# Mutating a nanobody against a putative monooxygenase

The target is a putative monooxygenase from Rhodobacterales, and the sequence used here may be one domain of it.

Target sequence: MTAPFQLFAKITPKPEHQDAVRDSLLSILAQTRAEPGCLKFNLLEGRDGTCFYLDEEWASDGALAQHYAAPYIAPIFAKYEDWLAAPVEIHKMTPLA

The binder is a nanobody of 118 residues, starting from: EVQLVESGGGLVQPGGSLTLSCAASGFTFSSYTMAWYRQAPGKKRELVAGVSSEGSPFYMDSVKGRFTISRDNAKNSVYLQMNSLRAEDTAVYYCAANRINPYSPAYWGQGTLVTVSS

Modelled complex:
């Protein structure tokens, strides 16, 4: 059993797919937040309008693994192969404050 | 040099069982999420199951209850026990290593063929 941890993700769409990526991220917020192991899932847009960010907290490593296996997630990543300018950046974080 | 070597594939009748193995070398195995993917003829490669660096398994819906993934960090190995096999499970099965995101693997194996046929 692992402890809660923070996760930060950066999503960089191709300019022509920015609206589609935004819509896809918005579409999963409610379902992701309802997952028992999801403690925080905040979607942010960069002020320059080029990137999206997720500020996440998960109850355990297993909770995050279940999220990635959820049936509503795989279709999103399949589309991102064509829609993103770079792979999703994902970083585990330790809160300093 | 990173290597992922799959074994255990073969021909099996529907309802049968197989165990796939993947032996890893050339990287810090215990710090990676290990996963199995499969590719049926004419289809895209798809995630099947994975196990986090801390040992938490996850399964796609199509295999839940039939497949069990496990890892042995002392042997740098990951296993896929496949039970109640169906014709639609026929595919080349690939082992892969991922940092965190199972949809963006860093390393891939060569694959092992599983054929489910009468």
């Amino acid at each position: 059993m692992t402890a809660p941890f923070q996760l930060f993700a950066k999503i960089t769409p191709k300019p022509e797919h920015q609206d589609a990526v935004r819509d896809s991220l918005l579409s999963i917020l409610a379902q992701t937040r309802a997952e028992p192991g999801c403690l925080k899932f905040n979607l942010l847009e960069g002020r320059d309008g080029t990137c999206f960010y997720l500020d996440e907290e998960w109850a355990s490593d297993g909770a995050l693994a279940q999220h990635y296996a959820a049936p509503y997630i795989a279709p999103i990543f399949a589309k991102y192969e064509d829609w993103l300018a770079a792979p999703v950046e994902i970083h585990k974080m330790t809160p300093l404050a | 040099e990173v290597q992922l070597v799959e074994s255990g594939g073969g021909l099996v009748q529907p309802g049968g069982s197989l165990t796939l193995s993947c032996a890893a070398s050339g990287f810090t195995f215990s710090s990676y999420t290990m996963a199995w993917y499969r590719q049926a003829p004419g289809k895209k490669r798809e995630l099947v199951a994975g196990v986090s660096s801390e040992g938490s398994p996850f399964y796609m819906d199509s295999v839940k209850g039939r497949f069990t993934i496990s890892r042995d960090n002392a042997k740098n190995s990951v296993y896929l026990q496949m039970n109640s096999l169906r014709a639609e499970d026929t595919a080349v099965y690939y082992c892969a290593a991922n940092r965190i995101n199972p949809y963006s693997p860093a390393y891939w194996g060569q694959g092992t063929l599983v054929t489910v046929s009468s």

The site on the target spans helical residues from D61 to F77, loop residues including P87 and V88, and strand residues I90 to K92. Much of it is nonpolar or aromatic, with charges at D61 and K92. Numbering is sequential along each chain and follows no antibody scheme.

The nanobody meets this site mainly through two of its binding loops, CDR2 and CDR3. Each trial mutates the template, meaning the best design so far, and is compared with it. All structures and changes in binding are computed, and none has been confirmed by measurement.

## Trial 1: E54N

If only variants that improve binding are worth making, does E54N qualify?

Result: It doesn't; predicted binding falls sharply. In CDR2, E54 rests against target T2 and D61, close to the negative charge of D61. Neutral asparagine might seem a relief, yet the variant has no reliable modelled pose. The template's contacts do not explain so large a loss, and E54 stays.

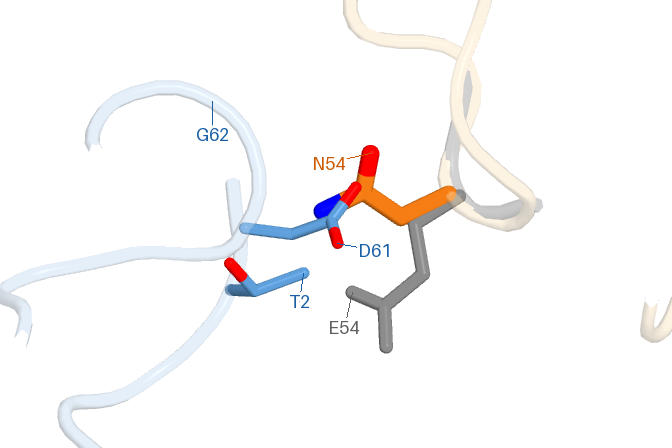
E54N overlaid on the template's pose near target T2, D61 and G62, with the old side chain gray, the new one orange and target residues blue. Throughout, dashed lines are the polar contacts of just the one model drawn; only those that persist from model to model count as bonds in the text.

## Trial 2: S56V/Y103F

Is S56V/Y103F affinity-enhancing, affinity-reducing or affinity-neutral?

Result: Strongly affinity-reducing, by prediction. Binder S56 only grazes the target, whereas Y103 in CDR3 hydrogen-bonds to the backbone of target Y68 and lies against Y68, I73, A74 and F77. The variant cannot be placed with confidence. Phenylalanine lacks tyrosine's hydroxyl, so a lost hydrogen bond is a plausible cause, though valine may share the blame. Neither mutation is kept.

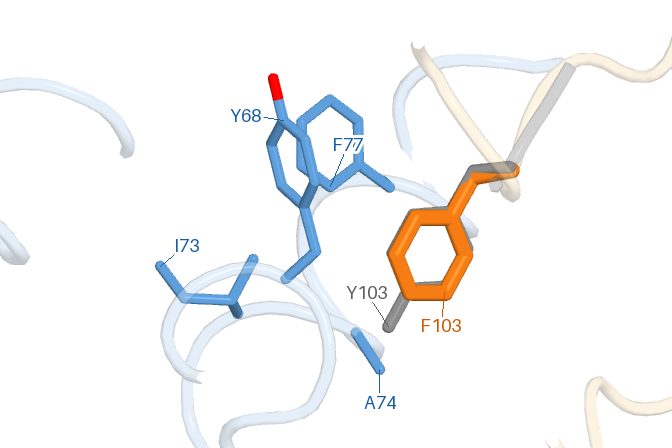
Y103F beside target Y68, I73, A74 and F77.

## Trial 3: I100M/S104W

Could I100M/S104W weaken the interaction with the target?

Result: Yes, it is predicted to weaken it. In CDR3, I100 leans on target I90, and S104 just brushes target P87. Flexible methionine may fit less snugly, or tryptophan may be too bulky, but the new pose is uncertain and the two effects cannot be separated. The template is unchanged.

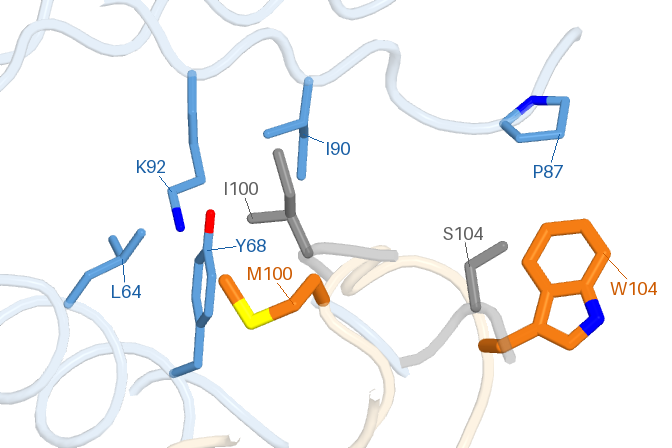
I100M/S104W with target L64, Y68, P87, I90 and K92.

## Trial 4: N101Y

Suppose N101Y were present. Would the nanobody become a poorer binder?

Result: Yes, a much poorer one in the prediction. Binder N101 sits against target F77 and I90. An aromatic ring looks like a natural partner for these nonpolar residues, but no convincing bound arrangement emerges. The space may be too small for tyrosine, and N101 is retained.

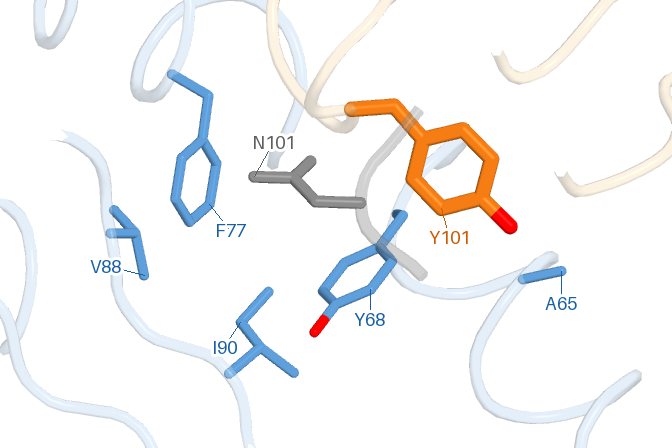
N101Y among target A65, Y68, F77, V88 and I90.

## Trial 5: E54D/Y103M

How does E54D/Y103M compare with the template?

Result: It is expected to underperform by a wide margin. Aspartate keeps the binder's negative charge near target D61 on a shorter side chain. Methionine gives up both the ring at binder position 103 and the hydroxyl that can bond to the backbone of target Y68. Either change could account for the poorly defined pose, and both are dropped.

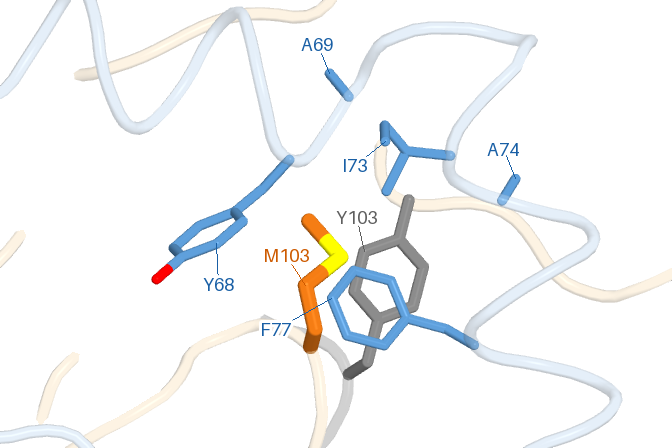
Y103M near target Y68, A69, I73, A74 and F77.

## Trial 6: F58S

On a budget reserved for improved binding, does F58S earn a place?

Result: It doesn't; computed binding drops steeply. F58 in CDR2 covers target A65 and A69, whose small side chains form a nonpolar patch one helical turn apart. Serine is probably too short and polar to cover it, and the variant finds no dependable pose. The template keeps F58.

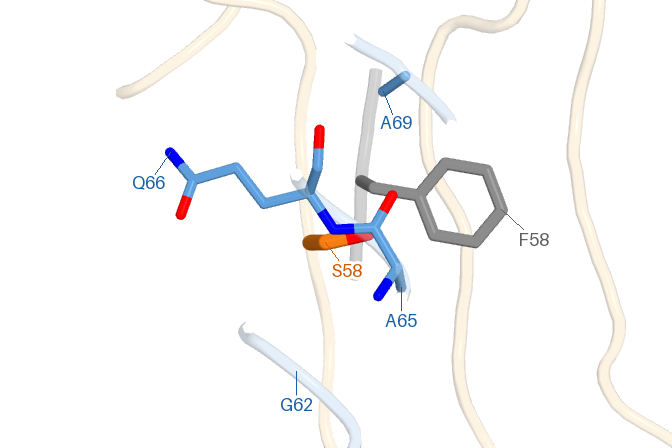
F58S facing target G62, A65, Q66 and A69.

## Trial 7: N101L

Does N101L enhance affinity, reduce it or leave it alone?

Result: It greatly reduces predicted affinity. Leucine is near asparagine in size and would seem to suit target F77 and I90, yet the modelled complex becomes unreliable. Asparagine's polar amide may help shape CDR3, although its target contacts do not show this. The mutation is set aside.

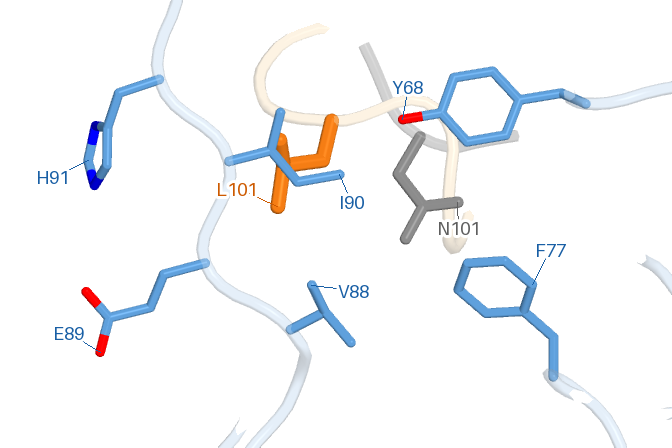
N101L overlaid on the template's pose, with target Y68, F77, V88 and I90.

## Trial 8: N101Q

Might N101Q loosen the nanobody's hold on the target?

Result: Yes, the predicted hold is far weaker. Glutamine preserves the amide and adds only one methylene group, but even this leaves the pose in doubt. With tyrosine and leucine also disfavored, the fit beside target F77 and I90 seems to depend on both the length and the polarity of binder N101, which stays.

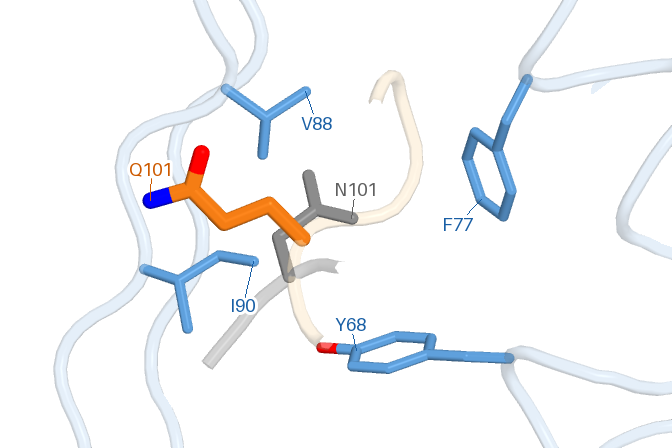
N101Q next to target Y68, F77, V88 and I90.

## Trial 9: P102E

With P102E in place, would the nanobody bind more poorly?

Result: Yes, it is predicted to bind much more poorly. P102 in CDR3 lies against target Y68, and its ring also restricts the loop's backbone. Glutamate brings flexibility and a charge beside that aromatic residue, either of which could explain why no clear pose is found. The template stands.

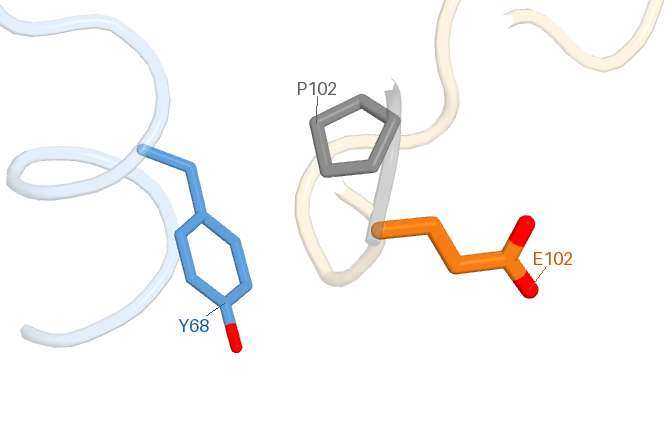
P102E beside target Y68.

## Trial 10: P102F/Y103L

How does P102F/Y103L measure up against the template?

Result: It falls far short in predicted binding. Both original binder residues touch target Y68, and Y103 also reaches target I73, A74 and F77. The replacements are hydrophobic, but they lack proline's rigidity and tyrosine's hydroxyl. Nonpolar character alone appears insufficient, though the uncertain pose cannot be traced to either mutation. Neither goes forward.

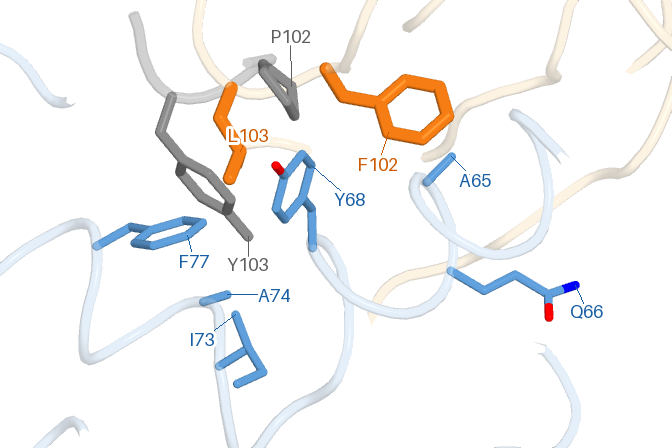
P102F/Y103L with target A65, Q66, Y68, I73, A74 and F77.

## Trial 11: S52F

If a variant must improve binding to be kept, does S52F pass?

Result: It doesn't; predicted binding goes down. S52 in CDR2 hydrogen-bonds to target D61. The phenylalanine side chain cannot make that bond and would put a large nonpolar ring beside a carboxylate. This mismatch is a likely cause, though the new contacts cannot be read reliably. S52 remains.

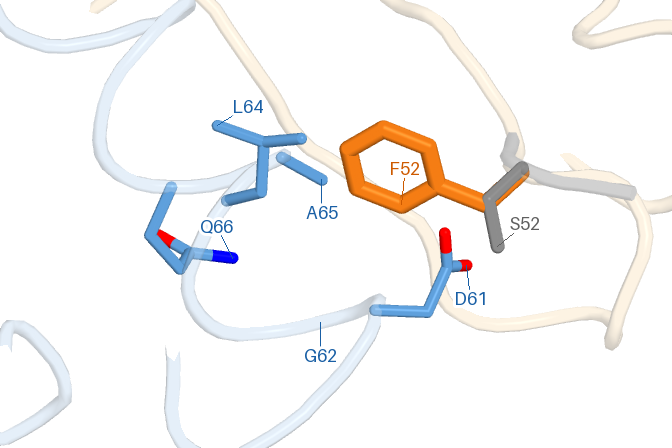
S52F overlaid on the template's pose near target D61, G62, L64, A65 and Q66.

## Trial 12: F58Y

Should F58Y be classed as enhancing, reducing or neutral for affinity?

Result: Reducing, and the computed loss is large. Tyrosine adds only a hydroxyl to the binder ring that covers target A65 and A69, yet confidence in the pose is lost. Alanine side chains offer no hydrogen-bond partner, so, as with serine, a polar group may be unwelcome here. The template does not change.

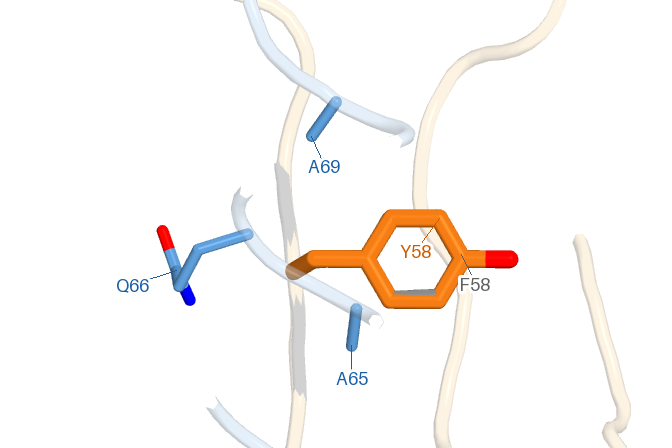
F58Y overlaid on the template's pose, facing target A65, Q66 and A69.

## Trial 13: P102I

Could P102I weaken binding?

Result: Yes, it is expected to weaken it severely. Isoleucine could offer target Y68 a nonpolar surface, as binder P102 does, but it yields no trustworthy pose. Since charged and nonpolar replacements both fare badly, proline's compact shape or its restraint of the backbone probably matters. P102 is kept.

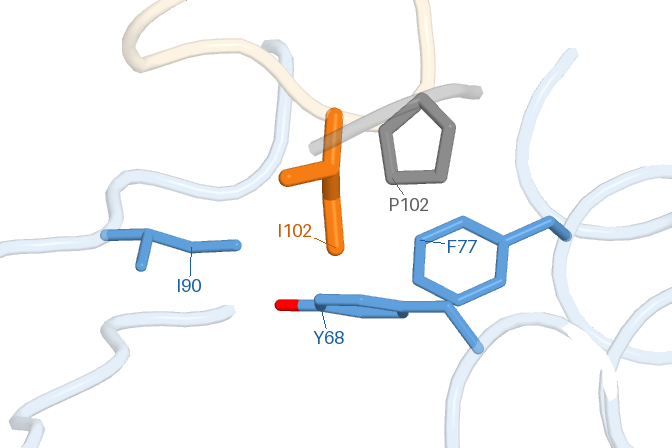
P102I overlaid on the template's pose, with target Y68, F77 and I90.

## Trial 14: Y103W

Suppose the nanobody carried Y103W. Would it be a poorer binder?

Result: No, it is predicted to be a better one. Like tyrosine, W103 hydrogen-bonds to the backbone of target Y68 and rests on target Y68, A74 and F77, although the contact with I73 drops away. Tryptophan combines a hydrogen-bond donor with a broader aromatic face, which may cover this patch more effectively. Y103W enters the template.

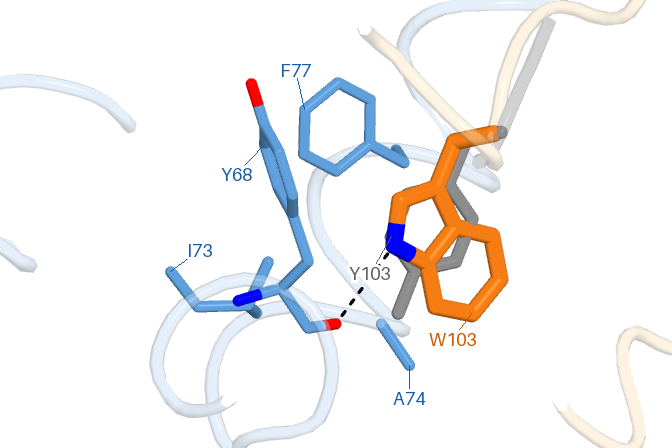
Y103W against target Y68, I73, A74 and F77.

## Trial 15: I100Y

How does I100Y perform relative to the updated template?

Result: It is predicted to perform far worse. In this template, binder I100 touches target I90 and K92, while Y100 retains only K92. The losses spread along CDR3: N101 leaves target F77, and W103 loses its hydrogen bond to the backbone of target Y68. The larger ring probably displaces the loop, so one substitution disturbs its neighbors too. I100 stays.

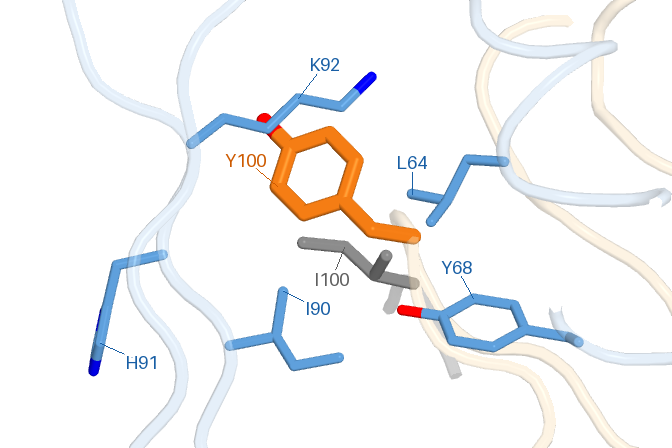
I100Y among target L64, Y68, I90, H91 and K92.

## Trial 16: P57L/S104Q

With room only for variants that improve binding, does P57L/S104Q qualify?

Result: It qualifies; predicted binding rises sharply. Binder S104 has no consistent target contact in the template. Q104 reaches target F77, P87 and V88 and hydrogen-bonds to the V88 backbone, while binder W103 regains target I73. Binder position 57 only skims the target as either proline or leucine.

The contacts suggest that glutamine's longer reach drives the gain, but neither mutation is tested alone. Both join Y103W in the template.

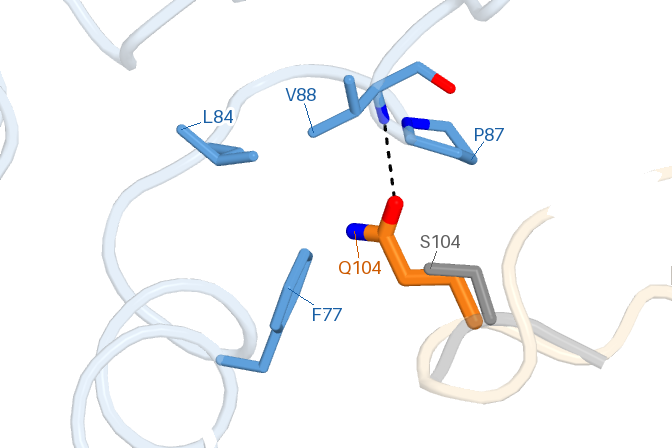
S104Q with target F77, L84, P87 and V88.

## Trial 17: F58I

Which describes F58I: affinity-enhancing, affinity-reducing or affinity-neutral?

Result: Affinity-enhancing, as modelled. In the current template, binder F58 rests only on target A65, whereas I58 meets A65, Y68 and A69. A branched, nonpolar side chain may follow this helix surface more closely than a flat ring, while avoiding the hydroxyl that serine and tyrosine bring. F58I is carried forward.

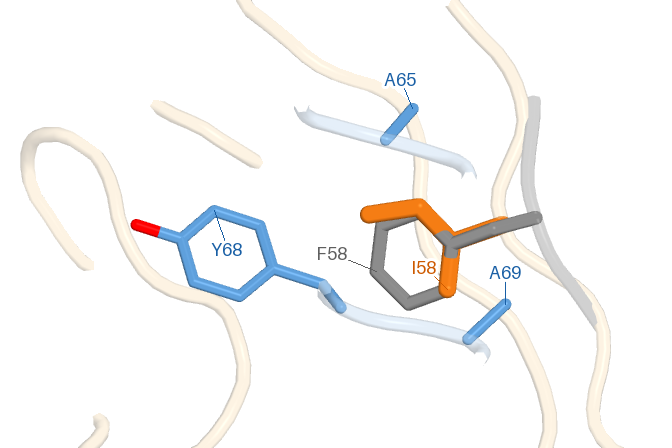
F58I facing target A65, Y68 and A69.

## Trial 18: N101F/Q104I

Could N101F/Q104I make the interaction weaker?

Result: Yes, it is predicted to be much weaker. Phenylalanine replaces the compact binder asparagine beside target F77 and I90, and isoleucine removes the amide that can bond to the backbone of target V88. No well-supported pose remains. Either loss could be responsible, and the earlier substitutions at binder position 101 suggest that N101F might be enough. Both mutations are rejected.

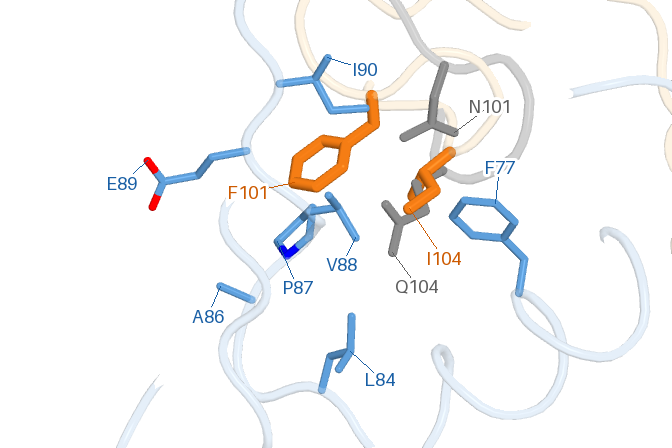
N101F/Q104I overlaid on the template's pose near target F77, L84, P87, V88 and I90.

## The overall best design

The best design carries P57L/F58I/Y103W/S104Q. It is predicted to bind far better than the starting design, and its interface is modelled with confidence.

Final sequence: EVQLVESGGGLVQPGGSLTLSCAASGFTFSSYTMAWYRQAPGKKRELVAGVSSEGSLIYMDSVKGRFTISRDNAKNSVYLQMNSLRAEDTAVYYCAANRINPWQPAYWGQGTLVTVSS

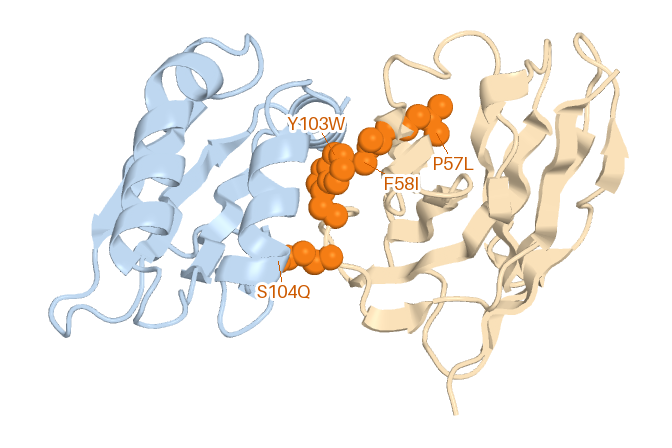
The whole final complex, with the target pale blue, the binder pale orange and side chains that differ from the start as orange spheres.

## What this target wants from a binder

In CDR3, the predictions favor a closely fitted run from I100 to Q104. Branched I100 lies on target I90 and K92, compact, polar N101 fits against target F77 and I90, and rigid P102 meets target Y68. Binder position 103 does best with a large aromatic that can donate a hydrogen bond: tryptophan covers target I73, A74 and F77 and bonds to the Y68 backbone. Binder Q104, favored together with L57, extends the interface to target P87 and V88. Although this surface is largely nonpolar, its backbone still offers partners for well-placed polar groups.

In CDR2, the predictions favor small polar residues around target D61, which hydrogen-bonds to binder S52 and S56 in the final model. Binder E54 is worth keeping despite the nearby like charge, and in that model it forms a salt bridge with target K92. Binder position 58 prefers a nonpolar side chain over target A65, Y68 and A69, with isoleucine the best of those tried. M60 in the nanobody framework also touches target A69.

The predictions disfavor bulky rings at binder positions 52 and 100, hydroxyl groups at 58, and every tested replacement of N101 or P102. Removing the side-chain hydrogen-bonding group at binder position 103 or 104 also looks risky, although that evidence comes only from paired mutations.